The target was an ArsR/SmtB family metalloregulator from Brevundimonas: MQPLSHPPDDALSLERIFHALGDPARLTIFRRIARGDGLACGEVCAVMPRSTLSVHTRILRDAGLIRSERRGKSVISRVRAEALEARFPGLLNLALTAPAVTFD

The starting binder was a nanobody of 124 residues: QVQLVESGGGLVQAGDSLTLSCAASGRTSSIKGYGWFRQHPGKEREFVASISTIVDHTYYADSVKGRFTISRDDVKNMVYLQMNSLKPEDTAVYYCAAALNWRLRPKPEDADYWGQGTQVTVSS

Folding the sequences together gives this model.
């Protein structure tokens, strides 16, 4: 089984990051991953179908926002906090804490 | 306002372990990072360890990596510093700090709130 692919730190791009976070569901998933220390993405985001979650996390991973590893049957994701803050200071403070539109 | 109160300091022998605690109170929901700093006699405060409240991230000064561990309890609003394999060089006043903006590598000027400090003395 091949490991999951991630862009290198020096290939992170702001427009890909904004595109990845420009979806209410993906922003929510990203924020849950940020708070879930070492938890499987399914455990963090249990309220949606696994196939839908897999697409969203792939988009986040391809944008360089998260790093994912396979741990048994689970995929564990963490925010790439060091890389993102080094390249885009203040981005994570904004992305993780700014008010977002909510739906009832 | 946020108030920070450290505890757990004391006198120990080299090689011992010690746990520092920091109780945070007030408007703690605005805090995006906590940290421990220390001040050796006659020196300026130096960074020891930090933990983010907004992302799963901790960071350690090189001098304490592998020996010290920072952690949080969100429910109790507590921040801890587990100090193992203590050395005489670790002797200092230890300060809990809190910041309204998370920093990857905090400096003393990044802290918005400070505790009063707790003395740790490591004898050889």
């Amino acid at each position: 089984m091949q490991p999951l692919s991630h862009p290198p730190d020096d290939a992170l791009s702001l427009e890909r990051i904004f595109h990845a976070l420009g979806d209410p569901a993906r922003l929510t998933i990203f924020r849950r991953i940020a708070r879930g220390d070492g938890l499987a993405c399914g455990e963090v985001c249990a309220v949606m179908p696994r196939s839908t979650l897999s697409v969203h996390t792939r988009i986040l991973r391809d944008a360089g926002l998260i790093r994912s590893e396979r741990r048994g049957k689970s995929v564990i994701s963490r925010v790439r906090a060091e890389a993102l803050e080094a390249r885009f200071p203040g981005l994570l403070n904004l992305a993780l804490t700014a008010p977002a539109v909510t739906f009832d | 306002q946020v108030q920070l109160v450290e505890s757990g300091g004391g006198l120990v022998q080299a090689g011992d372990s010690l746990t520092l605690s920091c109780a945070a109170s007030g408007r703690t929901s605005s805090i995006k990072g906590y940290g421990w700093f220390r001040q050796h006699p006659g020196k300026e405060r130096e960074f020891v360890a930090s933990i983010s409240t907004i992302v799963d991230h901790t960071y350690y000064a090189d001098s304490v990596k592998g020996r010290f561990t920072i952690s949080r309890d969100d429910v109790k609003n507590m921040v801890y510093l587990q100090m193992n394999s203590l050395k005489p060089e670790d002797t200092a006043v230890y300060y809990c700090a809190a910041a309204l903006n998370w920093r990857l590598r905090p400096k003393p000027e990044d802290a918005d709130y400070w505790g009063q400090g707790t003395q740790v003395t490591v004898s050889s």

The site took in the target's helical residues A34, R35, A81, E82, E85, L92, N93, L96 and T97, strand residues R78 and V79, and loop residues G36, D37 and G90. The nanobody met it with K32 in CDR1, residues 54 to 57 in CDR2, and W102, L104 and R105 in CDR3. Numbering runs sequentially along each chain, and every mutation below is in the binder. Nothing was measured in a lab: structures and outcomes alike were computed.

The first round tried R105G, which seemed to leave predicted affinity lower. Arginine had formed a salt bridge with the target's E82, and glycine made no lasting contact. The binder's V55 also lost the target's V79 and A81, while W102 traded its backbone hydrogen bond to the target's N93 for a hydrogen bond to E85. Glycine's flexibility may have unsettled CDR3, so the missing bridge need not be the whole explanation.

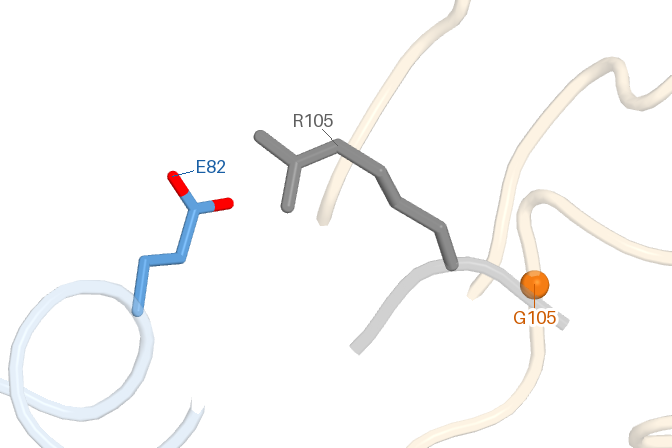
R105G near the target's E82, with the old side chain gray, the new one orange and target residues blue. Dashes in these pictures mark polar contacts in a single prediction; the discussion ignores those that don't recur across predictions.

With T53L and I54V together, the binder was predicted to bind far more loosely. T53 had only grazed the target's R35, whereas I54 had rested against N93, L96 and T97. The model could not place the variant with confidence, leaving no new contacts to read and no way to divide the blame.

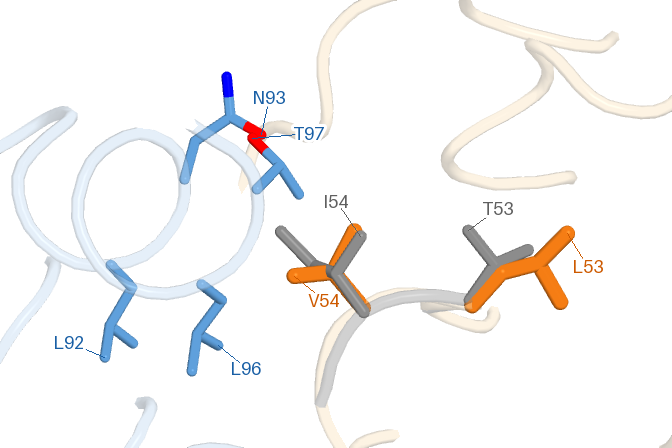
I54V and T53L with the target's L92, N93, L96 and T97.

The L104W variant was expected to bind much less avidly than the working design. Leucine had lain against the target's E82 and E85, and with tryptophan no reliable docking emerged. The large, rigid ring may have been too much for that stretch of helix.

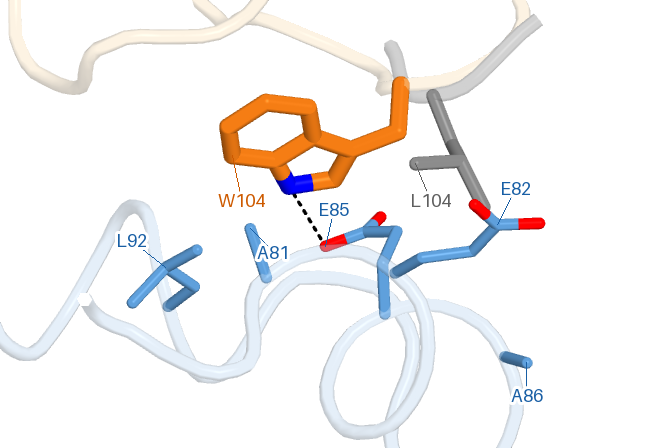
L104W with the target's A81, E82, E85, A86 and L92.

The binder with V55M and R105N roughly matched the working design in predicted affinity, and neither mutation was kept. Methionine held on to the target's A34 and L96 but exchanged V79 and A81 for L92. Asparagine gave up the salt bridge to the target's E82, which the binder's Y59 now touched. That bridge looked dispensable, unless other changes had compensated.

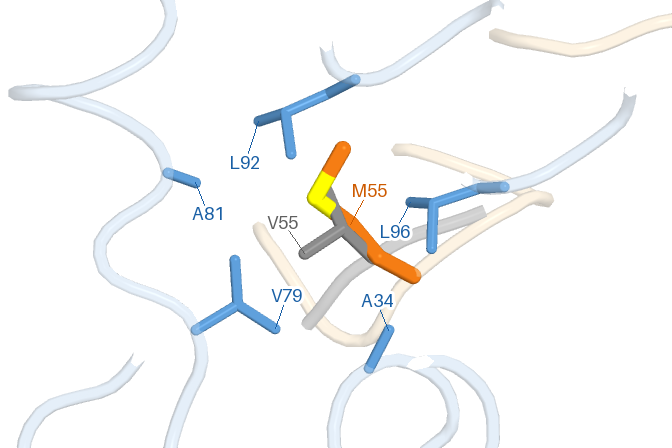
V55M with the target's A34, V79, A81, L92 and L96.

Where N101H was made, predicted affinity climbed, and this became the working design. Asparagine had scarcely reached the target's N93, but histidine both leaned on it and hydrogen bonded to it. The binder's L104 also picked up the target's A86. A flat, polar ring plausibly suited the amide of N93 by offering it more surface.

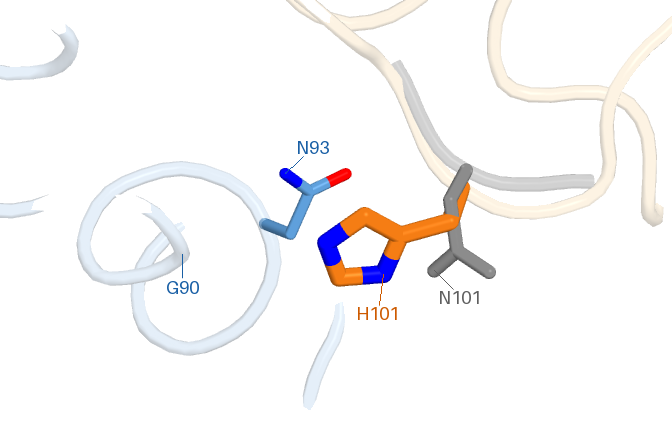
N101H with the target's G90 and N93.

K32R rendered the binder neither more nor less potent in the model, and it was set aside. Lysine and arginine both lay against the target's T97, so one long, positive side chain apparently served as well as the other.

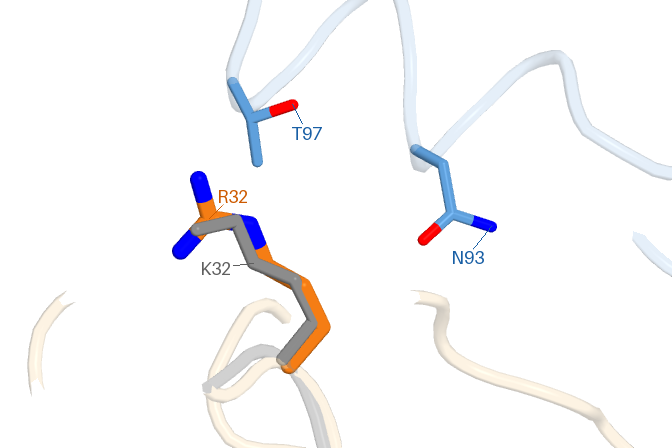
K32R with the target's N93 and T97.

Pairing K32R with D56V appeared to leave predicted affinity higher, and both were carried forward. R32 still touched the target's T97. Position 56 lost a salt bridge with the target's R78, but valine sat against D37 and made a backbone-to-backbone hydrogen bond with A34, which the binder's V55 also contacted. Since K32R alone had been neutral, D56V was the likely source of the gain. In the starting design, D56 had been close to the target's equally negative D37, so shedding that charge may have been worth more than the bridge.

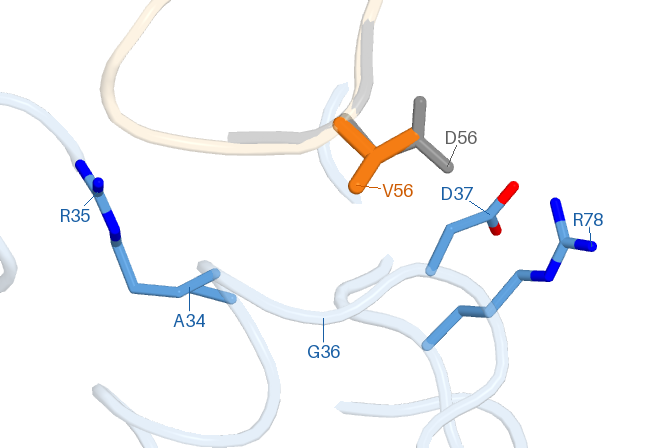
D56V with the target's A34, R35, G36, D37 and R78.

As for I54A with V56R, the modelled binding was far looser, with no trustworthy placement on the target. Alanine removed most of the side chain that had met the target's N93, L96 and T97. Arginine put a long, positive group where valine had met A34 and D37, near the target's own R35 and R78. Either could have been responsible.

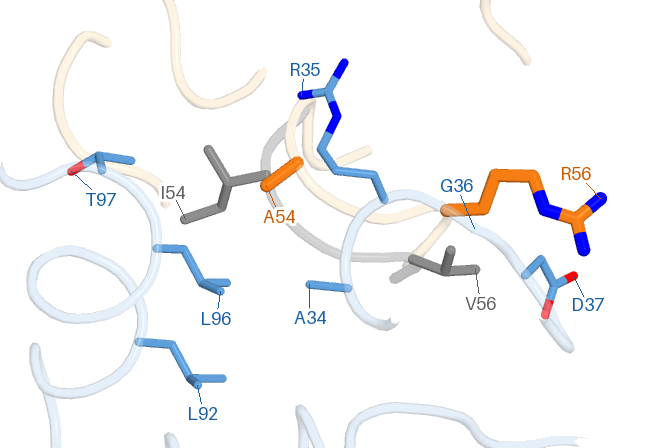
I54A and V56R, laid onto the earlier design's pose, with the target's A34, R35, G36, D37, L92, L96 and T97.

The V55I variant was predicted to bind less avidly than the working design. Isoleucine touched the same target residues as valine, namely A34, V79, A81 and L96, and the only loss was between the binder's L104 and the target's A86. The contacts did little to explain this result.

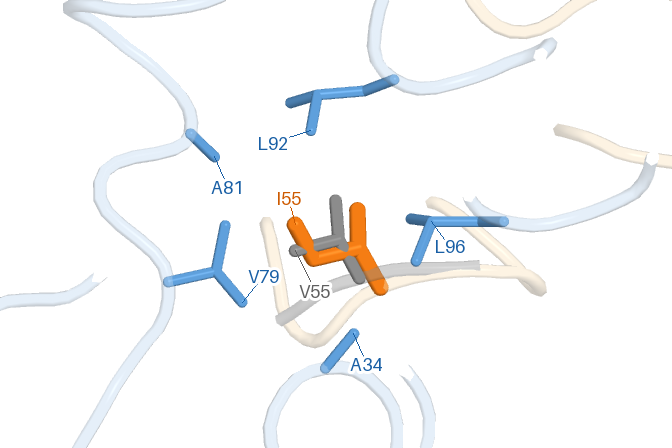
V55I with the target's A34, V79, A81, L92 and L96.

The binder with I54V alone fell far short of the working design in computed affinity. Valine kept the target's T97 but no longer reached N93 or L96. Although the binder's H57 gained contact with the target's E82, W102 lost its backbone hydrogen bond to N93 and L104 lost A86. One carbon at position 54 thus seemed to help seat CDR3 as well, and its removal could have been enough to account for the second round.

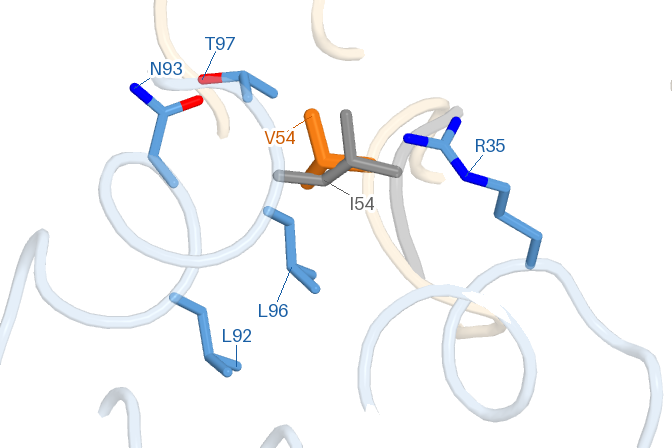
I54V with the target's R35, L92, N93, L96 and T97.

Where H101Y, L104I and R105K were made together, predicted affinity rose, and all three entered the working design. Histidine had by then drifted to the edge of the target's N93, and tyrosine restored close contact. I104 kept the target's E82 and E85 but not A86, while K105 let go of the E82 salt bridge. In CDR2, V56 gained the target's R35 and H57 gained E82, though V55 lost L96. No single mutation could be credited, but the gain had come without a bridge from position 105.

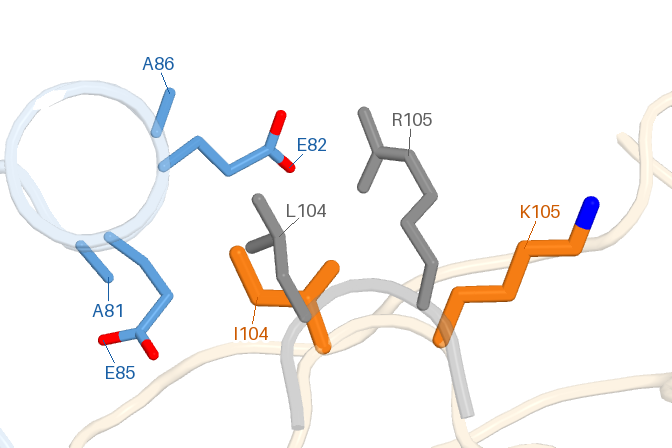
L104I and R105K with the target's A81, E82, E85 and A86.

T58L with Y59R left the binder's predicted potency about the same, and neither was adopted. Position 58 stayed clear of the target with either side chain. Tyrosine at 59 had merely brushed the target's E82, whereas arginine formed a salt bridge with it. The binder's V55 regained the target's L96, and V56 lost R35. The new charge pair brought no net benefit, perhaps because water competes well for such partners.

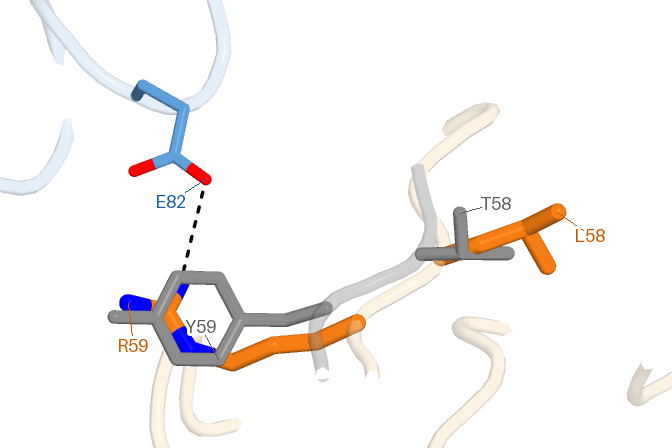
Y59R and T58L with the target's E82.

Combining Y59R with I104R seemed to leave computed affinity far lower. Both arginines formed salt bridges with the target's E82, and R104 also lay along E82, E85 and A86, while the binder's V56 again lost R35. Y59R had been tolerated alongside T58L, which cast suspicion on I104R. Position 104 may need a compact hydrophobic side chain, or two positive charges may have crowded one glutamate.

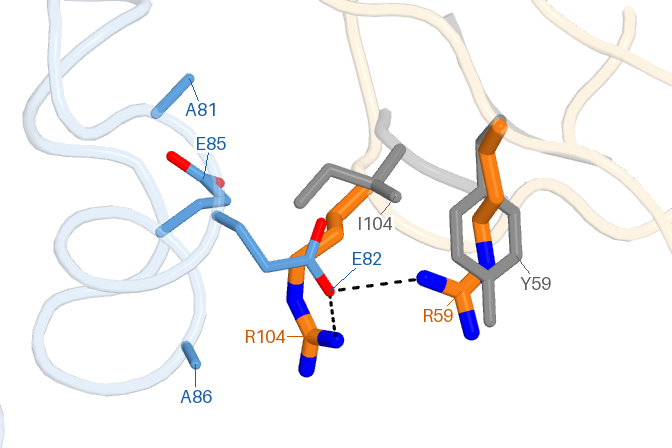
I104R and Y59R with the target's A81, E82, E85 and A86.

For Y101S with I104L, the prediction was much looser binding. Serine lost tyrosine's hold on the target's N93, and leucine kept E82 but not E85. The binder's V55 recovered the target's L96, yet CDR3 had given up contact in two places at once.

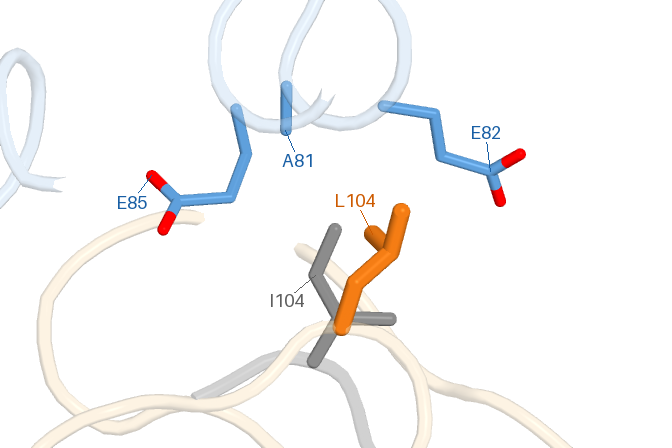
I104L with the target's A81, E82 and E85.

The variant with Y101S alone was expected to bind less avidly than the working design. Serine only skimmed the target's N93, supporting the idea that a ring's broad surface helped there. The drop was smaller than in the previous round, suggesting that I104L had added to the loss, at least alongside serine.

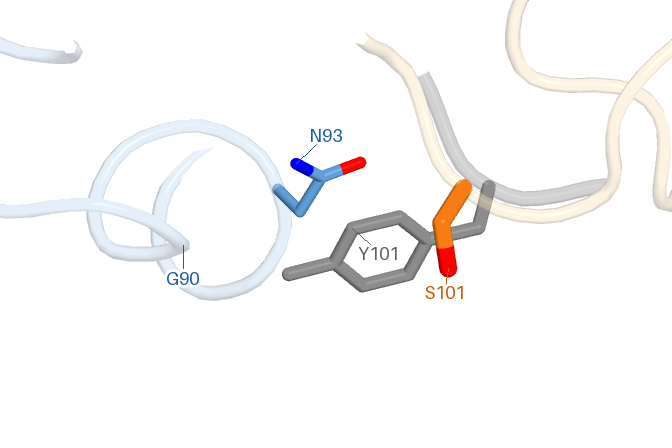
Y101S with the target's G90 and N93.

The binder with W102Y badly underperformed the working design in predicted affinity. Tyrosine preserved the backbone hydrogen bond to the target's N93 but lost tryptophan's contacts with E85 and L92. A new contact between the binder's Y59 and the target's E82 did not make up for this. The double ring was probably needed to span those two target residues.

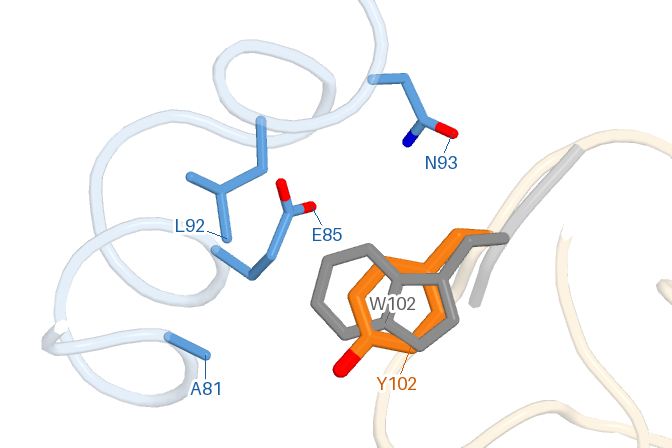
W102Y with the target's A81, E85, L92 and N93.

Where I54S and T58Y were made, predicted affinity fell steeply, and the model found no convincing way to dock the binder. T58 had made no regular contact with the target, while I54 had covered N93, L96 and T97. A small, polar serine at 54 was the likelier cause, given the result with valine, though T58Y was never tested alone.

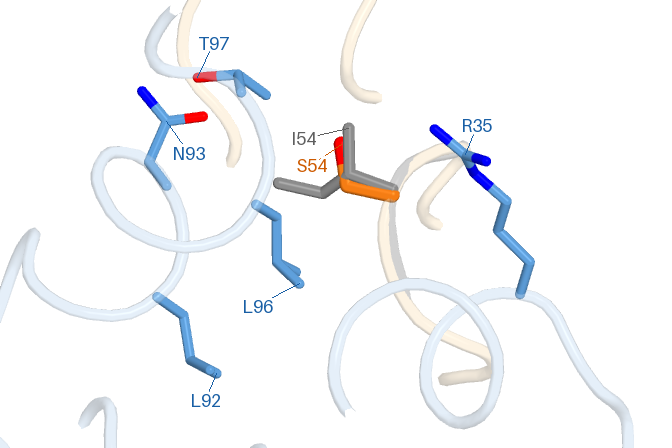
I54S with the target's R35, L92, N93, L96 and T97.

The best design overall came from round eleven. It differed from the start by K32R, D56V, N101Y, L104I and R105K, and was predicted to bind far better, with a confidently modelled interface: QVQLVESGGGLVQAGDSLTLSCAASGRTSSIRGYGWFRQHPGKEREFVASISTIVVHTYYADSVKGRFTISRDDVKNMVYLQMNSLKPEDTAVYYCAAALYWRIKPKPEDADYWGQGTQVTVSS

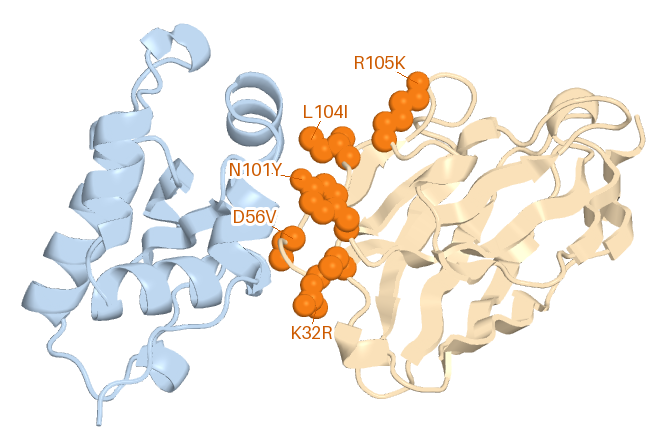
The whole final complex, with the target pale blue, the binder pale orange and side chains that differ from the start as orange spheres.

The predictions favored a close fit from hydrophobic and aromatic side chains. Above all, they wanted the binder's I54 against the target's N93, L96 and T97, and W102 across E85 and L92 with its backbone bonded to N93. They preferred a ring at binder position 101 against the target's N93, and a compact aliphatic residue such as isoleucine at 104 against E82 and E85. In CDR2, valine suited 55, over the target's A34, V79 and A81, and did better than aspartate at 56, beside the target's 34 to 37 stretch. The binder's H57, never varied, hydrogen bonded to the target's E82, and either lysine or arginine served at 32, next to T97.

The predictions argued against shrinking binder positions 54, 101 or 102, and against isoleucine at 55, tryptophan and probably arginine at 104, and glycine at 105. They also gave little reason to chase salt bridges: those added to the target's E82 brought no gain, and the best design had none.